# Designing a nanobody against a Sorangium cellulosum HTH protein

Target, a DNA binding HTH domain-containing protein from Sorangium cellulosum (possibly a single domain): MGGMGETSPGRAPPPPPPSSDRRVETSLDAHKASERERILVALSSCNWNRVKAAQVVGLPRRTFYRRLKEYGIQ

Starting nanobody: QVQLQESGGGSVQAGGSLKLSCAASGRGFIILNMGWFRQAPGQDREFVATISLGGDTDYADSVKGRFTISRDNAKNTGYLQMNSLKPEDTAVYYCAAIALILGPGHYLEAYWGQGTQVTVSS

A model of the two together, with the target as the first chain:
Amino acid sequence: MGGMGETSPGRAPPPPPPSSDRRVETSLDAHKASERERILVALSSCNWNRVKAAQVVGLPRRTFYRRLKEYGIQ
Amino acid sequence: QVQLQESGGGSVQAGGSLKLSCAASGRGFIILNMGWFRQAPGQDREFVATISLGGDTDYADSVKGRFTISRDNAKNTGYLQMNSLKPEDTAVYYCAAIALILGPGHYLEAYWGQGTQVTVSS
């Protein structure tokens, strides 16, 4: 399952029982999908003002910009 | 799913004007925010302008007073009127949108167009 798709909405159901590596990947995938959604909500609420959206999400500006690139938003 | 298609790009002399359009198509969506970004060769993609569903706008400092963003919600189409163009405005211009995707559960998603070239000669 390791679906890290950048084009999907970013939410996946829990995977089957895994080895410890798969469990770590599944937990990271769920965290990223949740963070991606929070970032999109913040960007929309702030009319794409990235400085304000970073404050709403609670991330330092550099980290926020890095997440935008990572998540295929910018 | 949503598809964004830019149009209106081309070549123009410095001081000229162009109007870009971005049409959103698909089913089961509402466009919340539309925006324009641009990318010149060898540079990162740069924010240009944005407009909210309610009509609130914001612009990069480099284009304020020269560019105007607008939208026609009935047509799911955004526009960028670019006046007083300079060679520094030469770039590929991308339309972007944040949409509410309708379904059993609603969610937000970002979409990008494929880009339209704007070239401003001196």
């Amino acid at each position: 399952m390791g679906g890290m798709g950048e084009t999907s909405p970013g939410r996946a159901p829990p995977p089957p029982p895994p080895s410890s590596d798969r469990r770590v990947e599944t937990s990271l995938d769920a965290h990223k999908a949740s963070e991606r959604e929070r970032i999109l909500v913040a960007l929309s609420s702030c009319n794409w003002n990235r400085v304000k959206a970073a404050q709403v999400v609670g991330l330092p500006r550099r980290t926020f910009y890095r997440r935008l690139k990572e998540y295929g938003i910018q | 799913q949503v598809q964004l298609q830019e149009s209106g790009g081309g070549s123009v002399q410095a001081g000229g004007s162009l109007k870009l359009s971005c049409a959103a198509s698909g089913r089961g969506f509402i466009i919340l925010n539309m925006g324009w970004f641009r990318q010149a060769p060898g540079q990162d993609r740069e924010f240009v302008a944005t407009i909210s569903l309610g009509g609130d706008t914001d612009y990069a400092d480099s284009v304020k007073g020269r560019f105007t963003i607008s939208r026609d919600n009935a047509k799911n189409t955004g526009y960028l009127q670019m006046n007083s163009l300079k060679p520094e405005d030469t770039a590929v211009y991308y339309c972007a949108a944040i949409a509410l995707i309708l379904g059993p559960g609603h969610y937000l998603e970002a979409y990008w167009g494929q880009g339209t070239q704007v070239t401003v000669s001196s």

The target site combines helical residues R36, E37, L40, V41, L43 and S44 with loop residues including N47, W48, I73 and Q74. Initially, the binder's CDR1 and CDR2 hydrogen-bond around target N47, CDR3 lies against the helix, and framework F37 and W112 meet the loops.

All structures and binding effects here are computed, not measured. Numbering is sequential along each chain. Every swap is made in the binder, starting from the parent, the best design so far.

## Candidate 1

What follows from S to D at position 52 and D to G at 56 in CDR2, with L to V at 108 in CDR3?

Prediction: The effect is negative. In the parent, the backbones of S52 and D56 hydrogen-bond to target N47, while L108 rests against target L40 and V41. The candidate cannot be placed reliably, so contacts do not explain the loss.

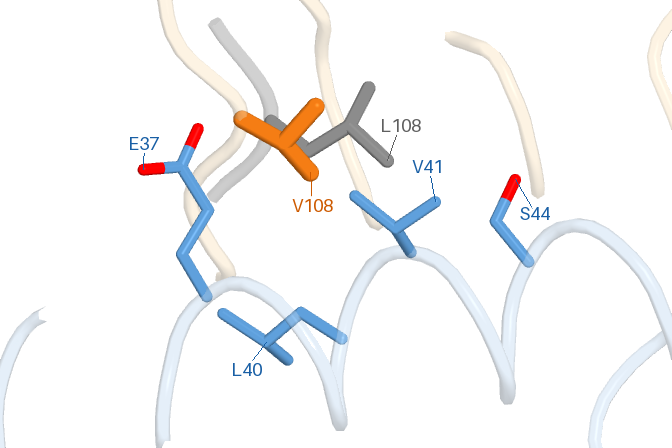
L to V at 108, old side chain gray and new orange, with target E37, L40, V41 and S44 in blue. These views use one predicted model apiece and draw its polar contacts as dashes; the text follows the consensus of the predictions, so the two can differ.

## Candidate 2

What if D to G at position 56 and L to V at 108 come with A to L at 110 in CDR3?

Prediction: This candidate is far more likely to bind, by the model, and becomes the parent. Where A110 only grazed the target, L110 nestles against its L40, W48 and I73, plausibly burying more hydrophobic surface. G56 keeps the backbone bond to target N47, and V108 touches target V41 while its backbone bonds to target E37. The binder shifts, and its N33 loses hydrogen bonds to target S44. No swap is tested alone.

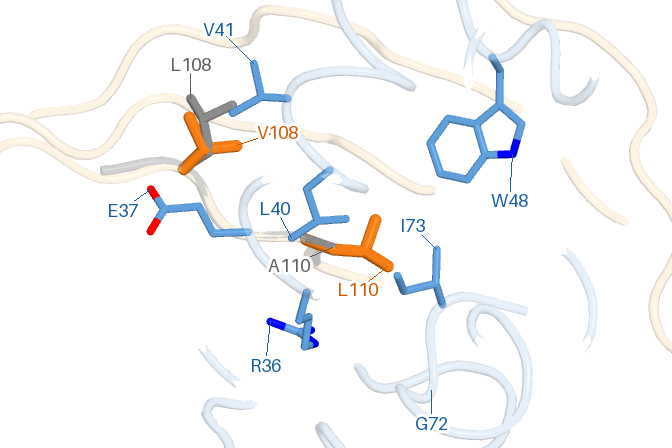
L to V at 108 and A to L at 110 near target E37, L40, W48 and I73, with the old binder overlaid on the new pose.

## Candidate 3

How do N to S at position 33 in CDR1 and T to L at 50 in CDR2 fare?

Prediction: Strongly negative. Both parent residues hydrogen-bond to target N47. No dependable pose emerges, but serine may be too short to reach, and leucine has no hydroxyl to offer.

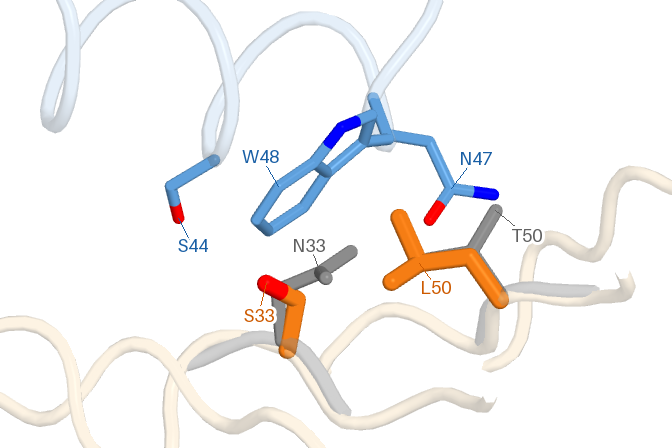
T to L at 50 and N to S at 33, overlaid on the parent's pose near target S44, N47 and W48.

## Candidate 4

What about G to K at position 56 in CDR2, with E to D at 109 and L to D at 110 in CDR3?

Prediction: Binding becomes much less likely. The model settles on no arrangement. Shortening E109 could strain its salt bridge to target R36, and D110 would bring charge to a hydrophobic patch.

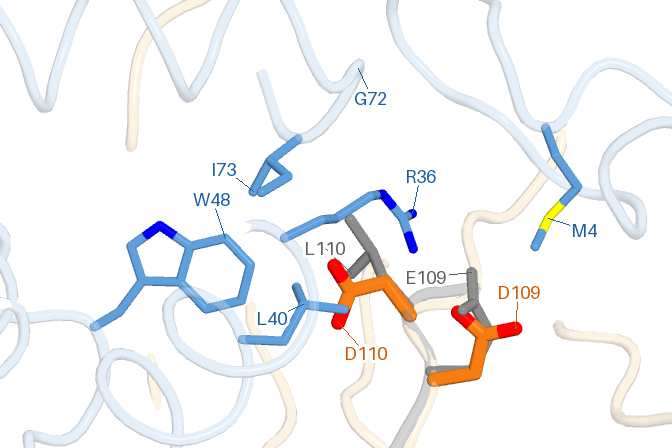
L to D at 110 and E to D at 109, overlaid on the parent's pose near target R36, L40, W48 and I73.

## Candidate 5

What comes of I to V at position 30 in CDR1 and P to G at 104 in CDR3?

Prediction: Essentially no change, so the parent stays. The pose moves, but neither position holds a lasting target contact before or after, which may explain the tolerance.

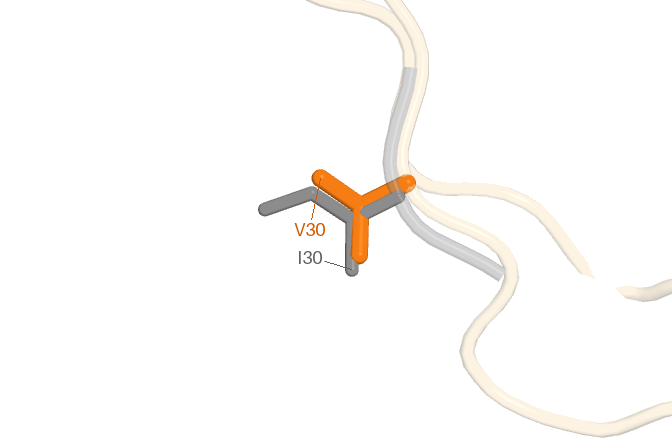
I to V at 30, with no target residue near enough to draw.

## Candidate 6

How does CDR3 take V to H at position 108 and L to I at 110?

Prediction: The effect is strongly negative. The candidate's placement is uncertain. Histidine is larger and more polar than the valine beside target V41, and isoleucine, branching nearer the backbone, may fit leucine's patch poorly.

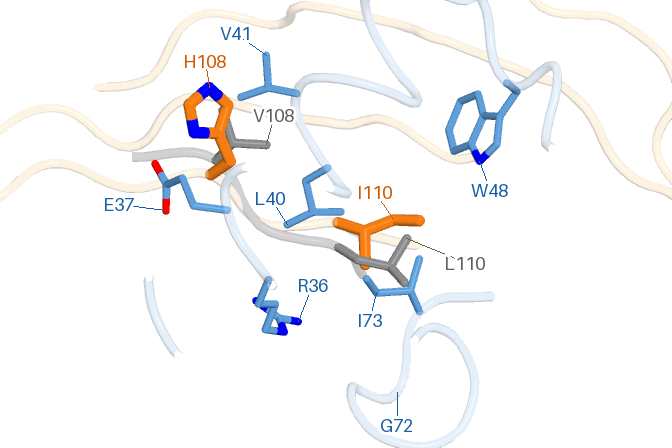
L to I at 110 and V to H at 108 near target L40, V41, W48 and I73.

## Candidate 7

What happens with N to M at position 33 in CDR1 and D to Q at 58 in CDR2?

Prediction: The model finds binding far less likely. M33 lies against target S44 and W48 but loses asparagine's hydrogen bond to target N47. As the pose shifts, Q58 leans on that residue, and binder T50 bonds to its backbone instead of its side chain. The added packing apparently cannot replace those polar partners.

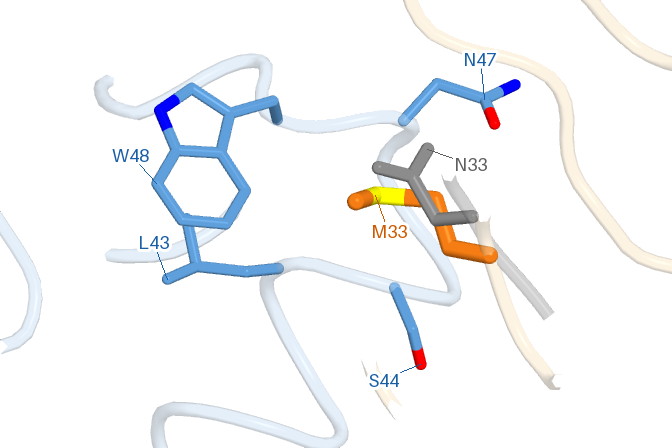
N to M at 33 among target L43, S44, N47 and W48.

## Candidate 8

Within CDR2, what do S to D at position 52 and D to N at 58 do?

Prediction: The effect is positive, and both swaps pass into the new parent. D58 hardly reached target N47, whereas N58 sits against it and hydrogen-bonds to its backbone, perhaps because an amide can donate a bond that a carboxylate cannot. D52 gives up serine's backbone bond to the same residue. In the shifted pose, binder N33 gains a bond to target W48 and binder T50 one to target N47's backbone, though L110 loses its packing against target W48. D52 also appeared in candidate 1, so the accompanying swaps seem to matter.

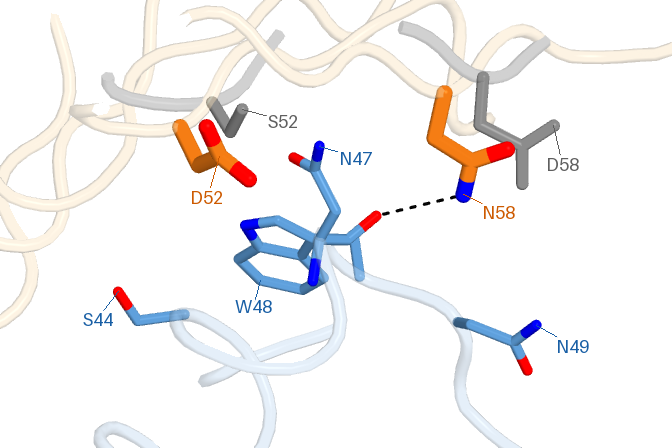
D to N at 58 and S to D at 52 beside target S44, N47, W48 and N49.

## Candidate 9

What results from L to M at position 32 in CDR1, plus Y to F at 107 and E to Y at 109 in CDR3?

Prediction: This candidate is less likely to bind. The pose shifts, M32 meets target S44 more fully, and position 107 still skims target E37. Y109 trades the salt bridge with target R36 for contact with target E6, a possible source of the loss.

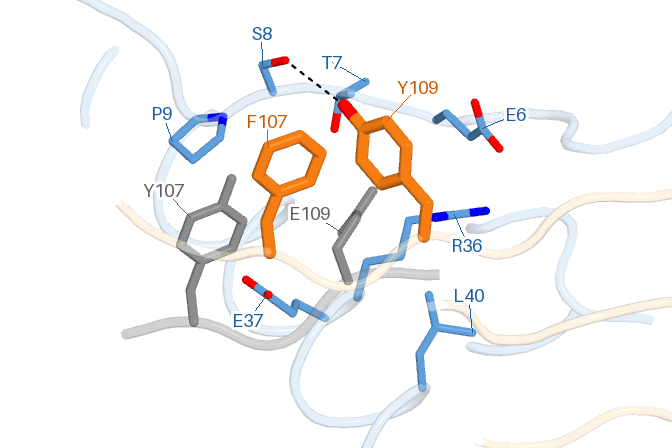
E to Y at 109 and Y to F at 107 near target E6, R36 and E37.

## Candidate 10

How do I to Y at position 98 and V to N at 108, both in CDR3, compare with the parent?

Prediction: A large negative effect. I98 fits against target L43, S44 and W48, where tyrosine may be too bulky, and polar N108 may suit target V41 poorly. Without a trustworthy pose, both ideas remain inferences.

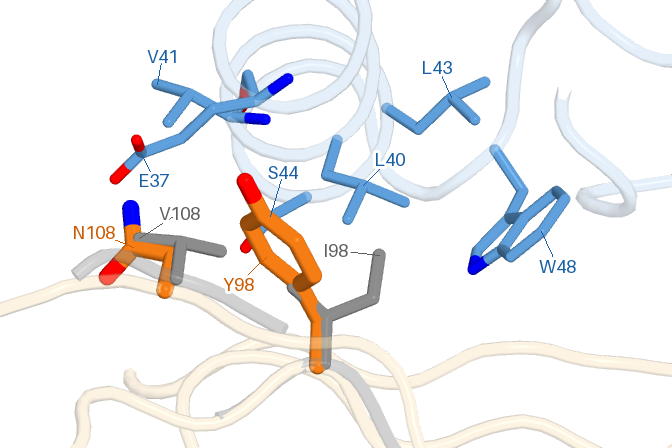
I to Y at 98 and V to N at 108, overlaid on the parent's pose near target V41, L43, S44 and W48.

## Candidate 11

What about D to G at position 52 in CDR2 with Y to R at 107 in CDR3?

Prediction: Negative. Both positions remain at the fringe, and R107 forms no salt bridge with target E37. Binder T50 loses a hydrogen bond to target N47, possibly because glycine loosens CDR2.

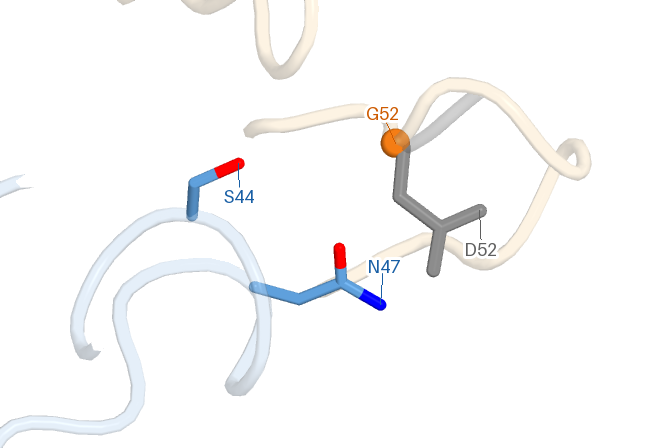
D to G at 52 near target S44 and N47.

## Candidate 12

What if L to M at position 32 in CDR1 accompanies Y to H at 107 in CDR3?

Prediction: Binding is about as likely as before, and the parent is retained. M32 adds contact with target S44, and binder V108 with target L40, while H107 only brushes target E37. The extra packing brings no evident benefit.

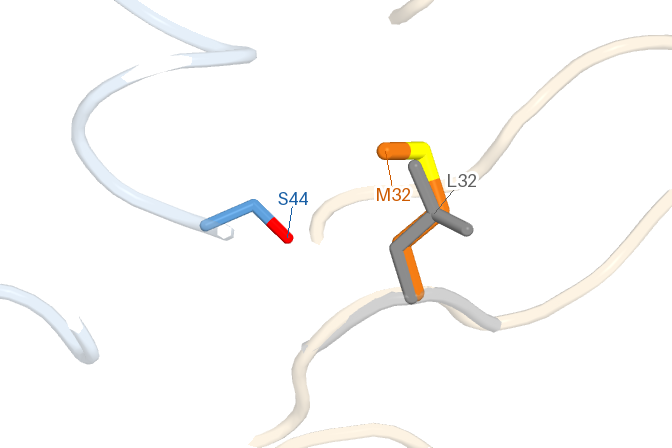
L to M at 32 beside target S44.

## Candidate 13

What follows from G to H at position 56 in CDR2, with E to Q at 109 and L to Q at 110 in CDR3?

Prediction: The effect is sharply negative. H56 preserves the backbone bond to target N47, and Q109 replaces the salt bridge to target R36 with a hydrogen bond. Q110 keeps target L40 but loses target I73, suggesting that an amide covers this patch poorly. Binder N33 also loses its bond to target W48.

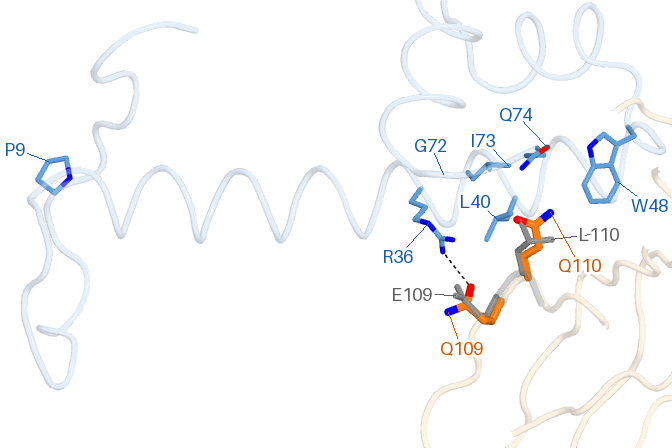
L to Q at 110 and E to Q at 109 near target R36, L40, W48 and I73.

## Candidate 14

How does E to Q at position 109 fare alongside I to N at 51 in CDR2?

Prediction: Roughly neutral, leaving the parent in place. Q109 again hydrogen-bonds to target R36, N51 stays marginal, and a shift lets binder D52 bond through its backbone to target N47. The charge at 109 appears dispensable, which points toward 56 or 110 in candidate 13.

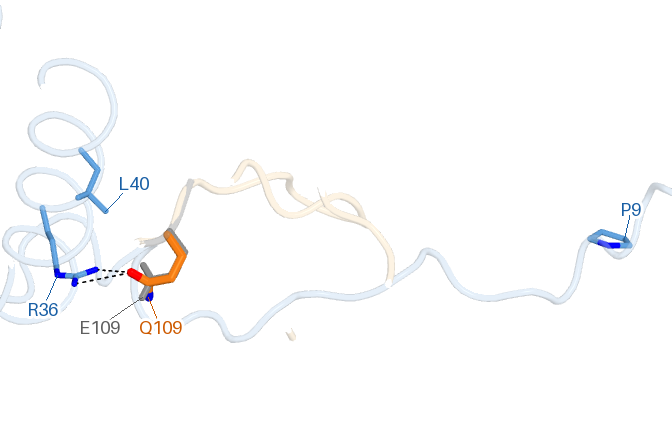
E to Q at 109 with target P9, R36 and L40.

## Candidate 15

What comes of L to Q at position 32 and N to Y at 33 in CDR1, plus I to S at 51 in CDR2?

Prediction: By the model, binding is much less likely. Positions 32 and 51 stay peripheral. Y33 presses against target S44 and W48 without asparagine's hydrogen bonds, and binder I98 loses target L43. As with methionine, missing polar bonds are a plausible cause.

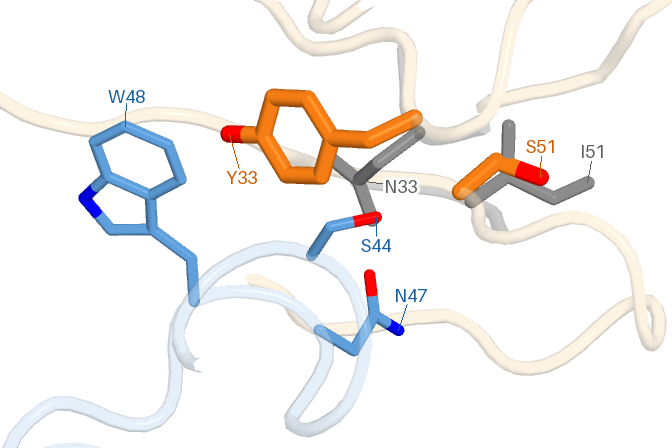
N to Y at 33 and I to S at 51 near target S44, N47 and W48.

## Candidate 16

What do I to T at position 51 and N to K at 58 in CDR2 do with V to N at 108 in CDR3?

Prediction: Their joint effect is strongly negative. No reliable complex is found. Lysine may not reproduce N58's fit against target N47, and N108 again puts a polar group where valine met target V41.

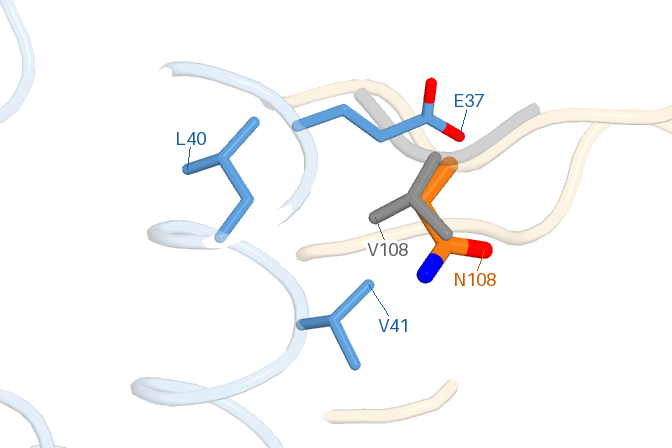
V to N at 108, overlaid on the parent's pose near target E37, L40 and V41.

## Candidate 17

What happens with L to V at position 32 in CDR1 and I to F at 98 in CDR3?

Prediction: Binding is far less likely. The pose is unresolved, but L32 made little contact, so suspicion falls on a ring crowding I98's place against target L43, S44 and W48.

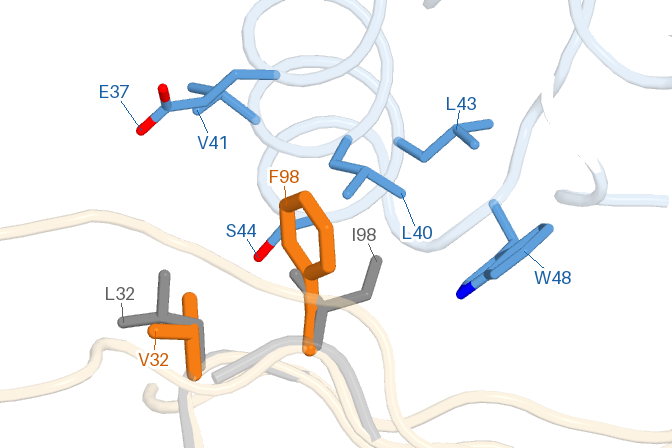
I to F at 98 and L to V at 32, overlaid on the parent's pose near target L43, S44 and W48.

## What the target wants

The best design is candidate 8: QVQLQESGGGSVQAGGSLKLSCAASGRGFIILNMGWFRQAPGQDREFVATIDLGGGTNYADSVKGRFTISRDNAKNTGYLQMNSLKPEDTAVYYCAAIALILGPGHYVELYWGQGTQVTVSS

It carries D52, G56, N58, V108 and L110. Its interface is confidently modelled, and it is predicted to be far more likely to bind than the start.

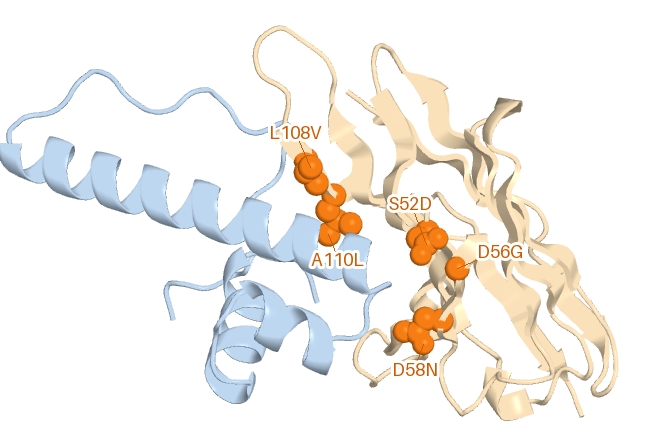
The final complex, target pale blue and binder pale orange, with side chains that differ from the start as orange spheres.

Around target N47, the predictions favor compact hydrogen-bonding side chains, binder N33, T50 and N58, supported by the backbone of G56. Against the helix and target I73, they favor aliphatic ones: binder I98, V108 and L110. Framework aromatics complete the interface, with F37 and F47 on target W48 and W112 on target Q74. At binder position 109, glutamate or glutamine can partner target R36.

The predictions argue against methionine or tyrosine at 33, rings at 98, polar side chains at 108 and 110, and removing the hydrogen-bond partners of target N47. These swaps were all tried in combination, so each preference is an inference.